The target is an MGMT family protein from Thermoprotei.

Target sequence: MAEIIYALVQLIPLGFVTTYGEIAKVLGLSPRYVGKVLSTNRKPIVIPCHRVIMSNRDIGSYTINERKSRYFKRRLLELENVKFTSKGKVSKECIIKLFDVFGG

Starting minibinder: EEFDEDEEDEEDLEREFEKYLEKYKEYLKNLNKENYKKIYEERKKNFEEIKKKIKDKKAIKIIEKMLEFFYKIYVS

Predicted structure:
């Protein structure tokens, strides 16, 4: 199951994000389990776990080398030109709702 | 458990993460349609290998459409 989550995440386009809930819904999993799998990612450049955020558009935590850093996650997203609102949330136009966009 | 791993490598971890950021920045700077075509082919091949492990046909369809979308944006 982890390799399936990683494969899906690798298809999130540059400049966009999706949510833990959307991935969980597509794969029939819990958002918590998806988050746990992504936090154990050993290939952060190849597998872009930073492109997965919370449903309330908060970027959440990011784990690299077993260390958590919201700062590094934000920097990665900014390098990819993901837009943020003045309140620090990811802008809605950068968020892909997987079922809405691809479910049909 | 070993406290030294968390504390001893804080500066090394920050340096390592900044190296990741610089490498990633350079990678992004050099992306073009040829690079995206190669990435697409690798991602498609990886999906075909794991596809047999996915029971839910709707999940397969969604992932296939994500692949098509990736191609349309970056490759075509």
């Amino acid at each position: 199951m982890a390799e399936i989550i990683y494969a899906l995440v690798q298809l999130i386009p540059l400049g966009f994000v999706t949510t833990y809930g959307e991935i969980a819904k597509v794969l029939g999993l819990s958002p918590r389990y998806v988050g746990k799998v992504l936090s154990t990612n050993r290939k952060p450049i190849v597998i872009p776990c930073h492109r997965v955020i919370m449903s309330n558009r908060d970027i959440g935590s990011y784990t690299i080398n077993e260390r958590k850093s919201r700062y590094f996650k934000r920097r990665l997203l900014e390098l990819e030109n993901v837009k943020f609102t003045s309140k620090g949330k990811v802008s809605k136009e950068c968020i892909i709702k997987l079922f809405d966009v691809f479910g049909g | 458990e070993e406290f030294d791993e968390d504390e001893e490598d804080e500066e090394d971890l920050e340096r390592e993460f900044e190296k990741y950021l610089e490498k990633y920045k350079e990678y992004l700077k050099n992306l073009n349609k040829e690079n995206y075509k190669k990435i697409y082919e690798e991602r498609k091949k990886n999906f075909e290998e794991i596809k047999k492990k996915i029971k839910d046909k709707k999940a397969i369809k969604i992932i296939e459409k994500m692949l098509e979308f990736f191609y349309k944006i970056y490759v075509s």

All structures here, and all judgments of how a mutation affects binding, are computed rather than measured.

The first mutant, with E8→G, Y36→W and K65→N in the binder, is predicted to enhance affinity. Y36 in helix 2 only grazes target L14, whereas the larger tryptophan rests against it. In helix 3, N65 keeps the lysine's contact with target F102 and adds a hydrogen bond to its backbone. Position 8 has no lasting contact before or after. Either new interaction could help, but their effects cannot be separated. This mutant becomes the running best.

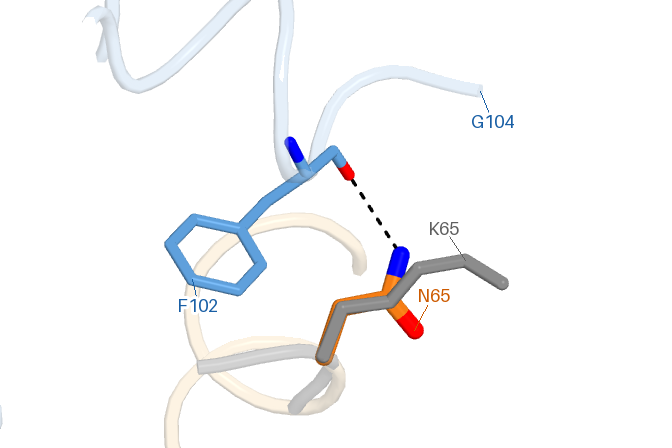
K65→N near target F102 and G104, with the old side chain gray, the new one orange and target residues blue. In every panel, a dashed line is a polar contact in that particular model; a bond that most other predictions lack is treated as absent in the text.

With Y20→M and I63→F, the modelled affinity is higher than that of the running best. Y20 in helix 1 has no stable contact at this stage, while the flexible methionine reaches target I64 and F72. In helix 3, I63 touches only target L8, but phenylalanine spreads across I4, A7, L8 and L11. Better coverage of these nonpolar patches plausibly outweighs the contacts lost between binder F70 and target L11, and between binder I73 and target P13. Both mutations are carried forward.

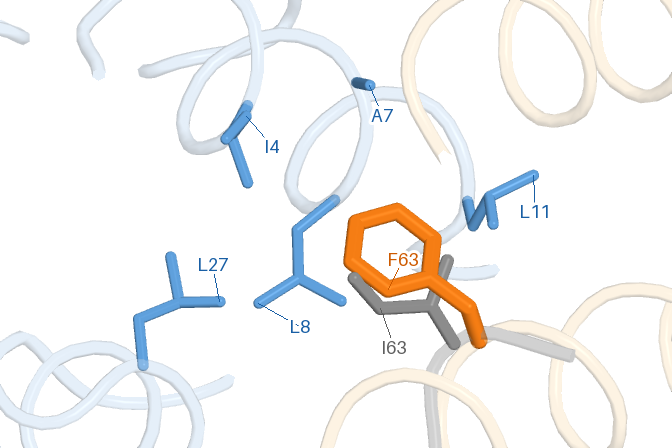
I63→F beside target I4, A7, L8, L11 and L27.

For the mutant with L21→I, N65→T and F70→Y, the predicted strength of binding shrinks. I21 still meets target F72, R75 and L76 but no longer reaches L79. T65 shifts to target V101, giving up both the packing and the backbone hydrogen bond with F102, and binder I62 loses target G103. Y70 sits more firmly on target L11 than the phenylalanine does, apparently without making up for these losses. No single mutation can be blamed, and none is kept.

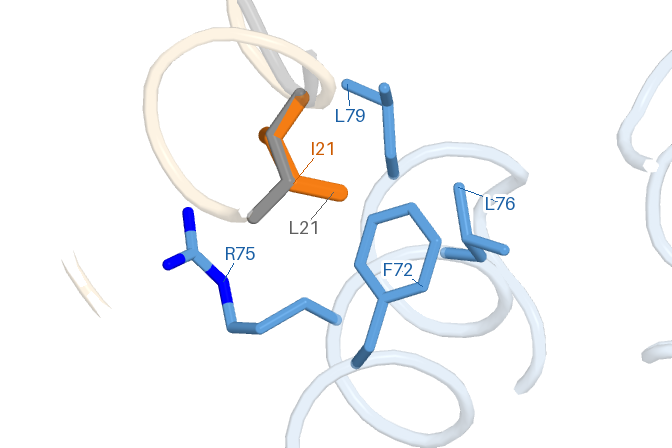
L21→I beside target F72, R75, L76 and L79.

In terms of binding, F17→L is expected to leave the binder on par with the running best. Leucine retains contact with target I64 and F72 and loses S69, which suggests that a smaller nonpolar side chain can do most of the ring's work. F17 stays.

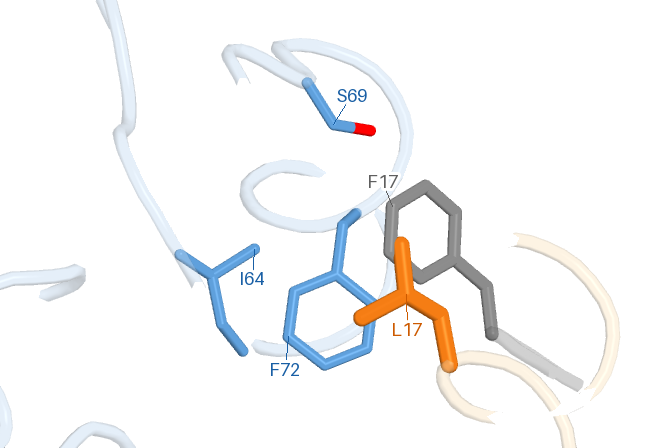
F17→L beside target I64, S69 and F72.

When F17→L is paired with R43→Q, the computed verdict is that the change is inconsequential. This time L17 touches only target F72. Q43 lies against target Q10 and L11 just as the arginine does, so that contact does not seem to need a positive charge. Neither mutation is adopted.

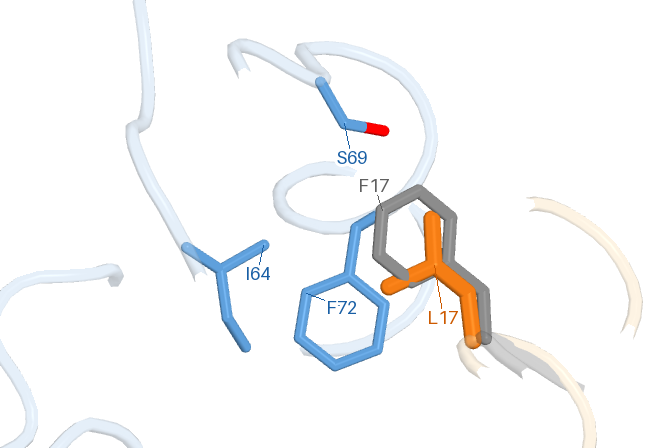
F17→L in the double mutant, with target I64, S69 and F72.

The prediction for M66→Q is a probably worse binder. Methionine nestles among target L8, L11, L98 and F102. Glutamine keeps L11 and L98 and hydrogen-bonds to the L11 backbone, but loses L8 and F102. Elsewhere, the hydrogen bonds from binder N65 to target F102 and from binder E18 to target Y71 disappear, while the gains include a salt bridge between binder E16 and target R67. The likely lesson is that a polar amide is costly in such an oily pocket, even when it finds a partner. M66 is retained.

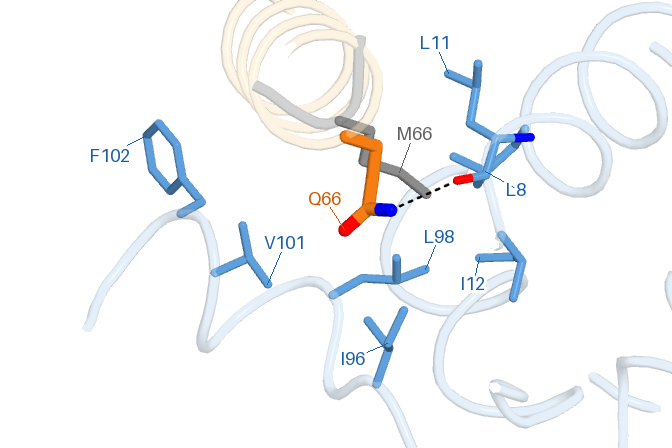
M66→Q among target residues including L8, L11, L98 and F102.

Mutant Y74→H is predicted to be affinity-enhancing. The tyrosine in helix 3 leans on target P13 and hydrogen-bonds to the backbone of L14. Histidine preserves both interactions and also packs against L14. Binder F70 now settles on target L11 and P13, and binder I50 reaches target A7, although binder K53 stops packing against target E3. The smaller ring may let this end of the helix seat more snugly. H74 joins the running best.

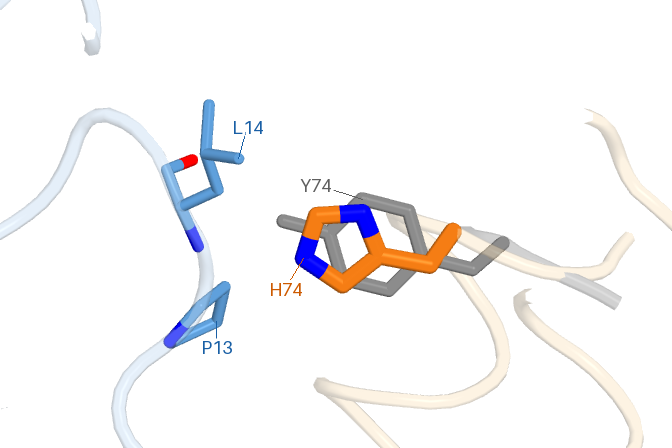
Y74→H beside target P13 and L14.

With D9→F and K58→R, the computed affinity seems about the same as the running best's. F9 reaches target R67, where the aspartate has no steady partner. R58 remains against target F99 and G103 but lacks the lysine's hydrogen bond to the G103 backbone. These changes may cancel, or each may matter little. Both mutations are dropped.

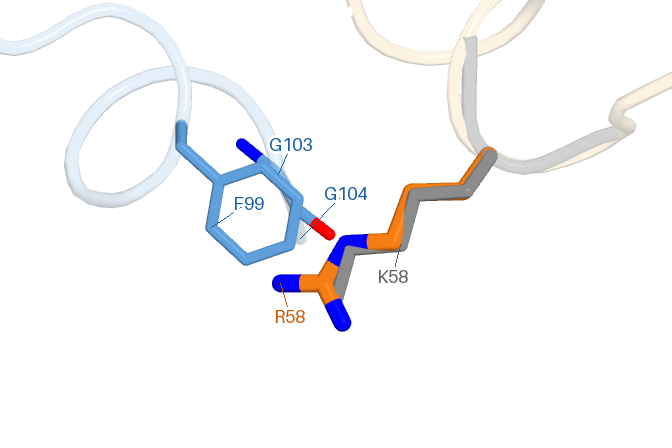
K58→R beside target F99, G103 and G104.

For D9→F, F70→W and K72→E together, the modelled strength of binding holds about level. Here F9 finds no lasting contact, and neither residue at position 72 has one. W70 covers the same target residues as the phenylalanine, L11 and P13, so the larger ring recruits no new partner. Helix 1 gains some contacts and loses others. The running best is unchanged.

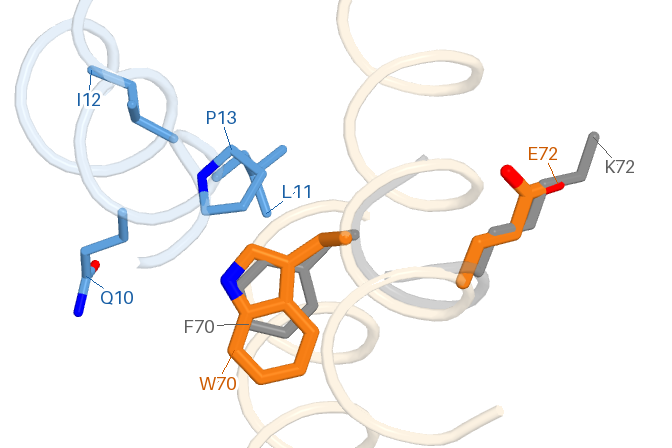
F70→W and K72→E, with target Q10, L11, I12 and P13.

E1→N, Y24→H and K72→E together give predicted binding comparable to the running best's. Of these positions, only 24 engages the target. Tyrosine fits against target I45, L76 and E80 and hydrogen-bonds to R51 and E80. Histidine keeps the packing with I45 and L76 and the bond to E80, but loses the bond to R51. A ring with a polar group may be the main requirement. None of the three is taken up.

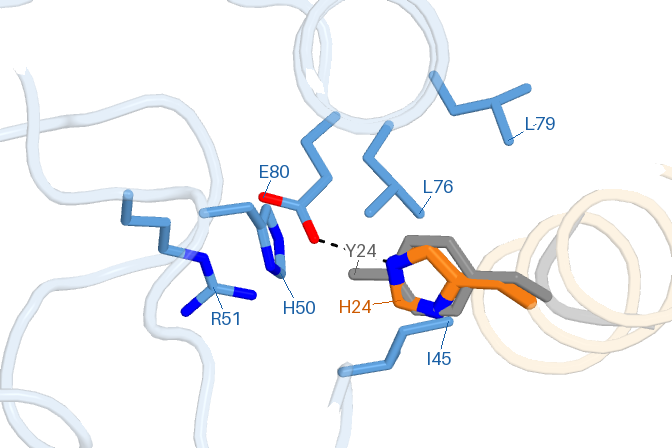
Y24→H among target I45, H50, R51, L76, L79 and E80.

For E18→D, the computed verdict is no appreciable effect. Glutamate makes a hydrogen bond to target Y71 and a salt bridge with R75, and the shorter aspartate holds neither. The contacts alone do not explain the tie, though exposed polar pairs often contribute little because water competes for them. E18 stays.

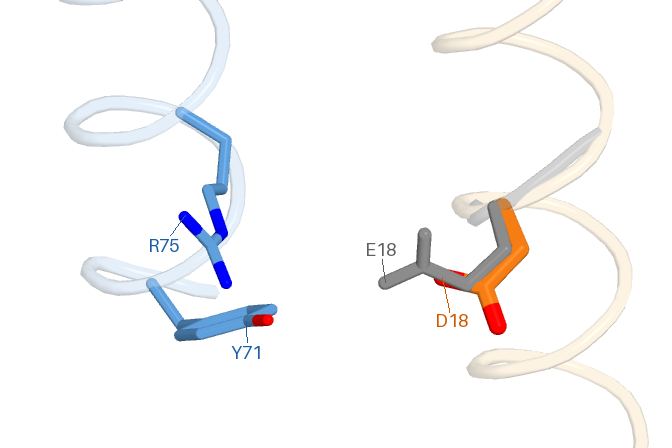
E18→D near target Y71 and R75.

The combination of E18→I, R43→K and F63→M is modelled as a probably neutral change. I18 also forfeits the links to target Y71 and R75. K43 stays on target Q10 and trades contact with L11 for a hydrogen bond to the Q10 backbone. M63 lets go of target I4 but still covers A7, L8 and L11, while binder F70 slips off L11. Methionine appears to fill enough of this patch, at least in this company. The mutant is set aside.

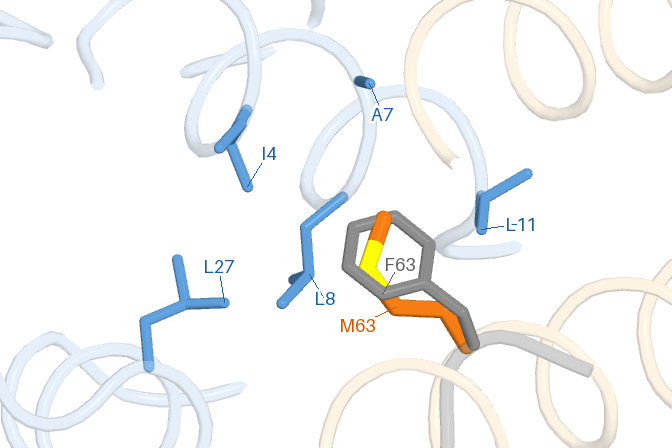
F63→M beside target I4, A7, L8, L11 and L27.

On its own, K58→R is predicted to preserve affinity. Arginine keeps the contact with target F99 and, this time, the hydrogen bond to the G103 backbone, though it no longer packs against G103. Either long, basic side chain seems to serve, and K58 remains.

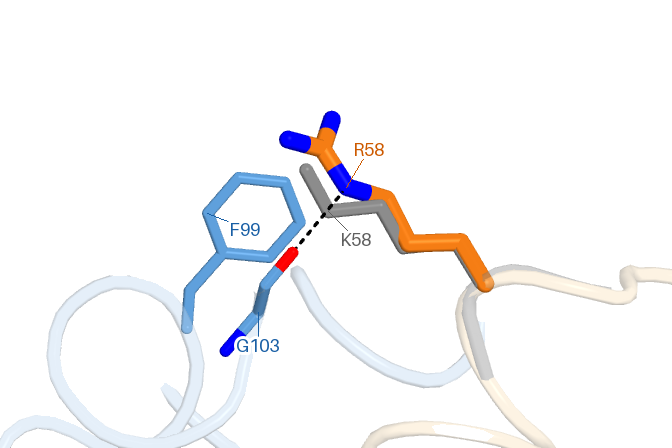
K58→R beside target F99 and G103.

The expected affinity of the F3→H mutant is much the same as that of the running best. Position 3 lies in a loop at the binder's N terminus, and neither ring makes steady contact with the target, which probably explains the indifference. The mutation is not kept.

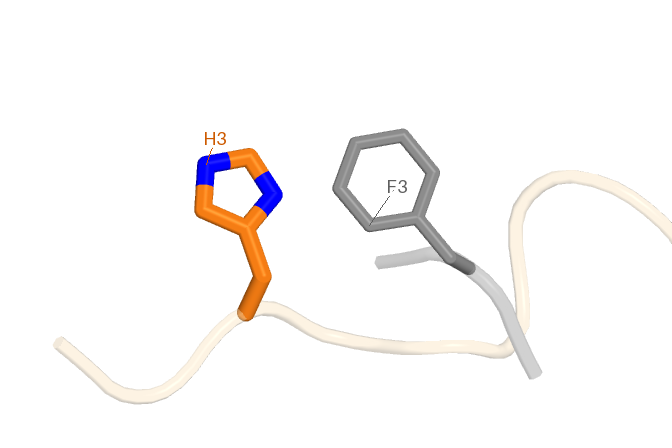
F3→H, with the old binder laid onto the new pose and no target residue close enough to draw.

For D4→L, the predicted strength of binding persists. In the same loop, neither aspartate nor leucine engages the target, and added hydrophobicity presumably earns nothing without a surface to cover. D4 stays.

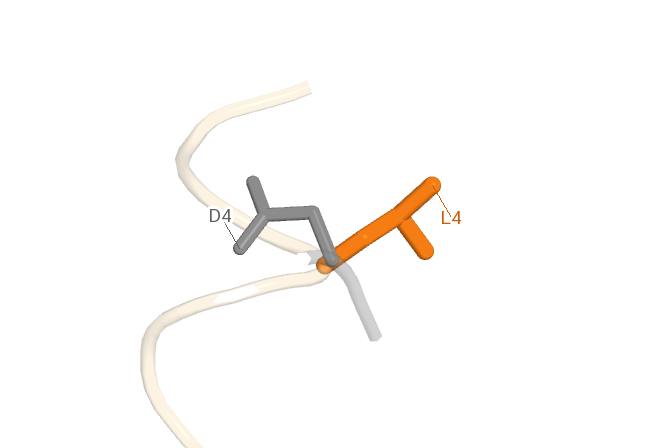
D4→L, with no target residue close enough to draw.

In computed binding, K25→E, L28→I and K58→R leave the binder level with the running best. E25 in helix 1 touches target L79 despite the reversed charge, suggesting that the carbon stem supplies this contact. I28, like the leucine, spans target L14 and L79. R58 loses its hold on the target here, and helix 3 reshuffles: binder I62 exchanges target F102 and G103 for L98, binder N65 gains target V101, and binder F63 loses target L11. These mutations are not carried forward.

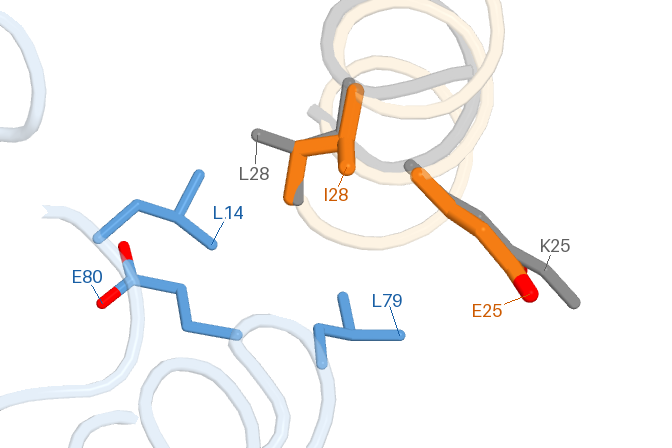
L28→I and K25→E beside target L14, L79 and E80.

The overall best design carries E8→G, Y20→M, Y36→W, I63→F, K65→N and Y74→H, and is predicted to bind far better than the starting design.

Final sequence: EEFDEDEGDEEDLEREFEKMLEKYKEYLKNLNKENWKKIYEERKKNFEEIKKKIKDKKAIKIFENMLEFFYKIHVS

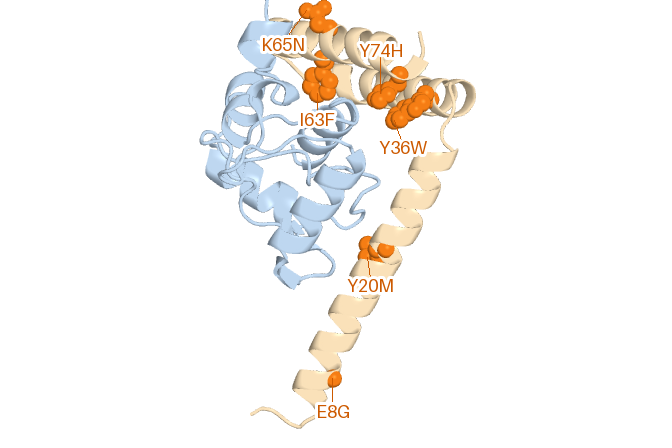
The final complex, with the target pale blue, the binder pale orange and side chains that differ from the start shown as orange spheres.

Against this target, the predictions favor broad nonpolar packing edged with hydrogen bonds. On binder helix 3, they favor a large hydrophobic residue at 63 over target I4, A7, L8 and L11, and methionine at 66 among target L8, L11, L98 and F102. Histidine at 74, against target P13 and L14, is the only gain traced to a single mutation. F63, M20, W36 on target L14 and N65 on the target F102 backbone all belong to favored combinations.

On helix 1, the favored pattern is nonpolar side chains at 17, 20 and 21 around target I64, F72 and L76, with a hydrogen-bonding ring at 24 facing target E80. Binder positions 18, 25, 43 and 58 appear tolerant, and the mutations tried near the N terminus bring no predicted gain on their own. The predictions argue against a polar amide at 66, and against combining β-branched residues at 21 and 65 with tyrosine at 70.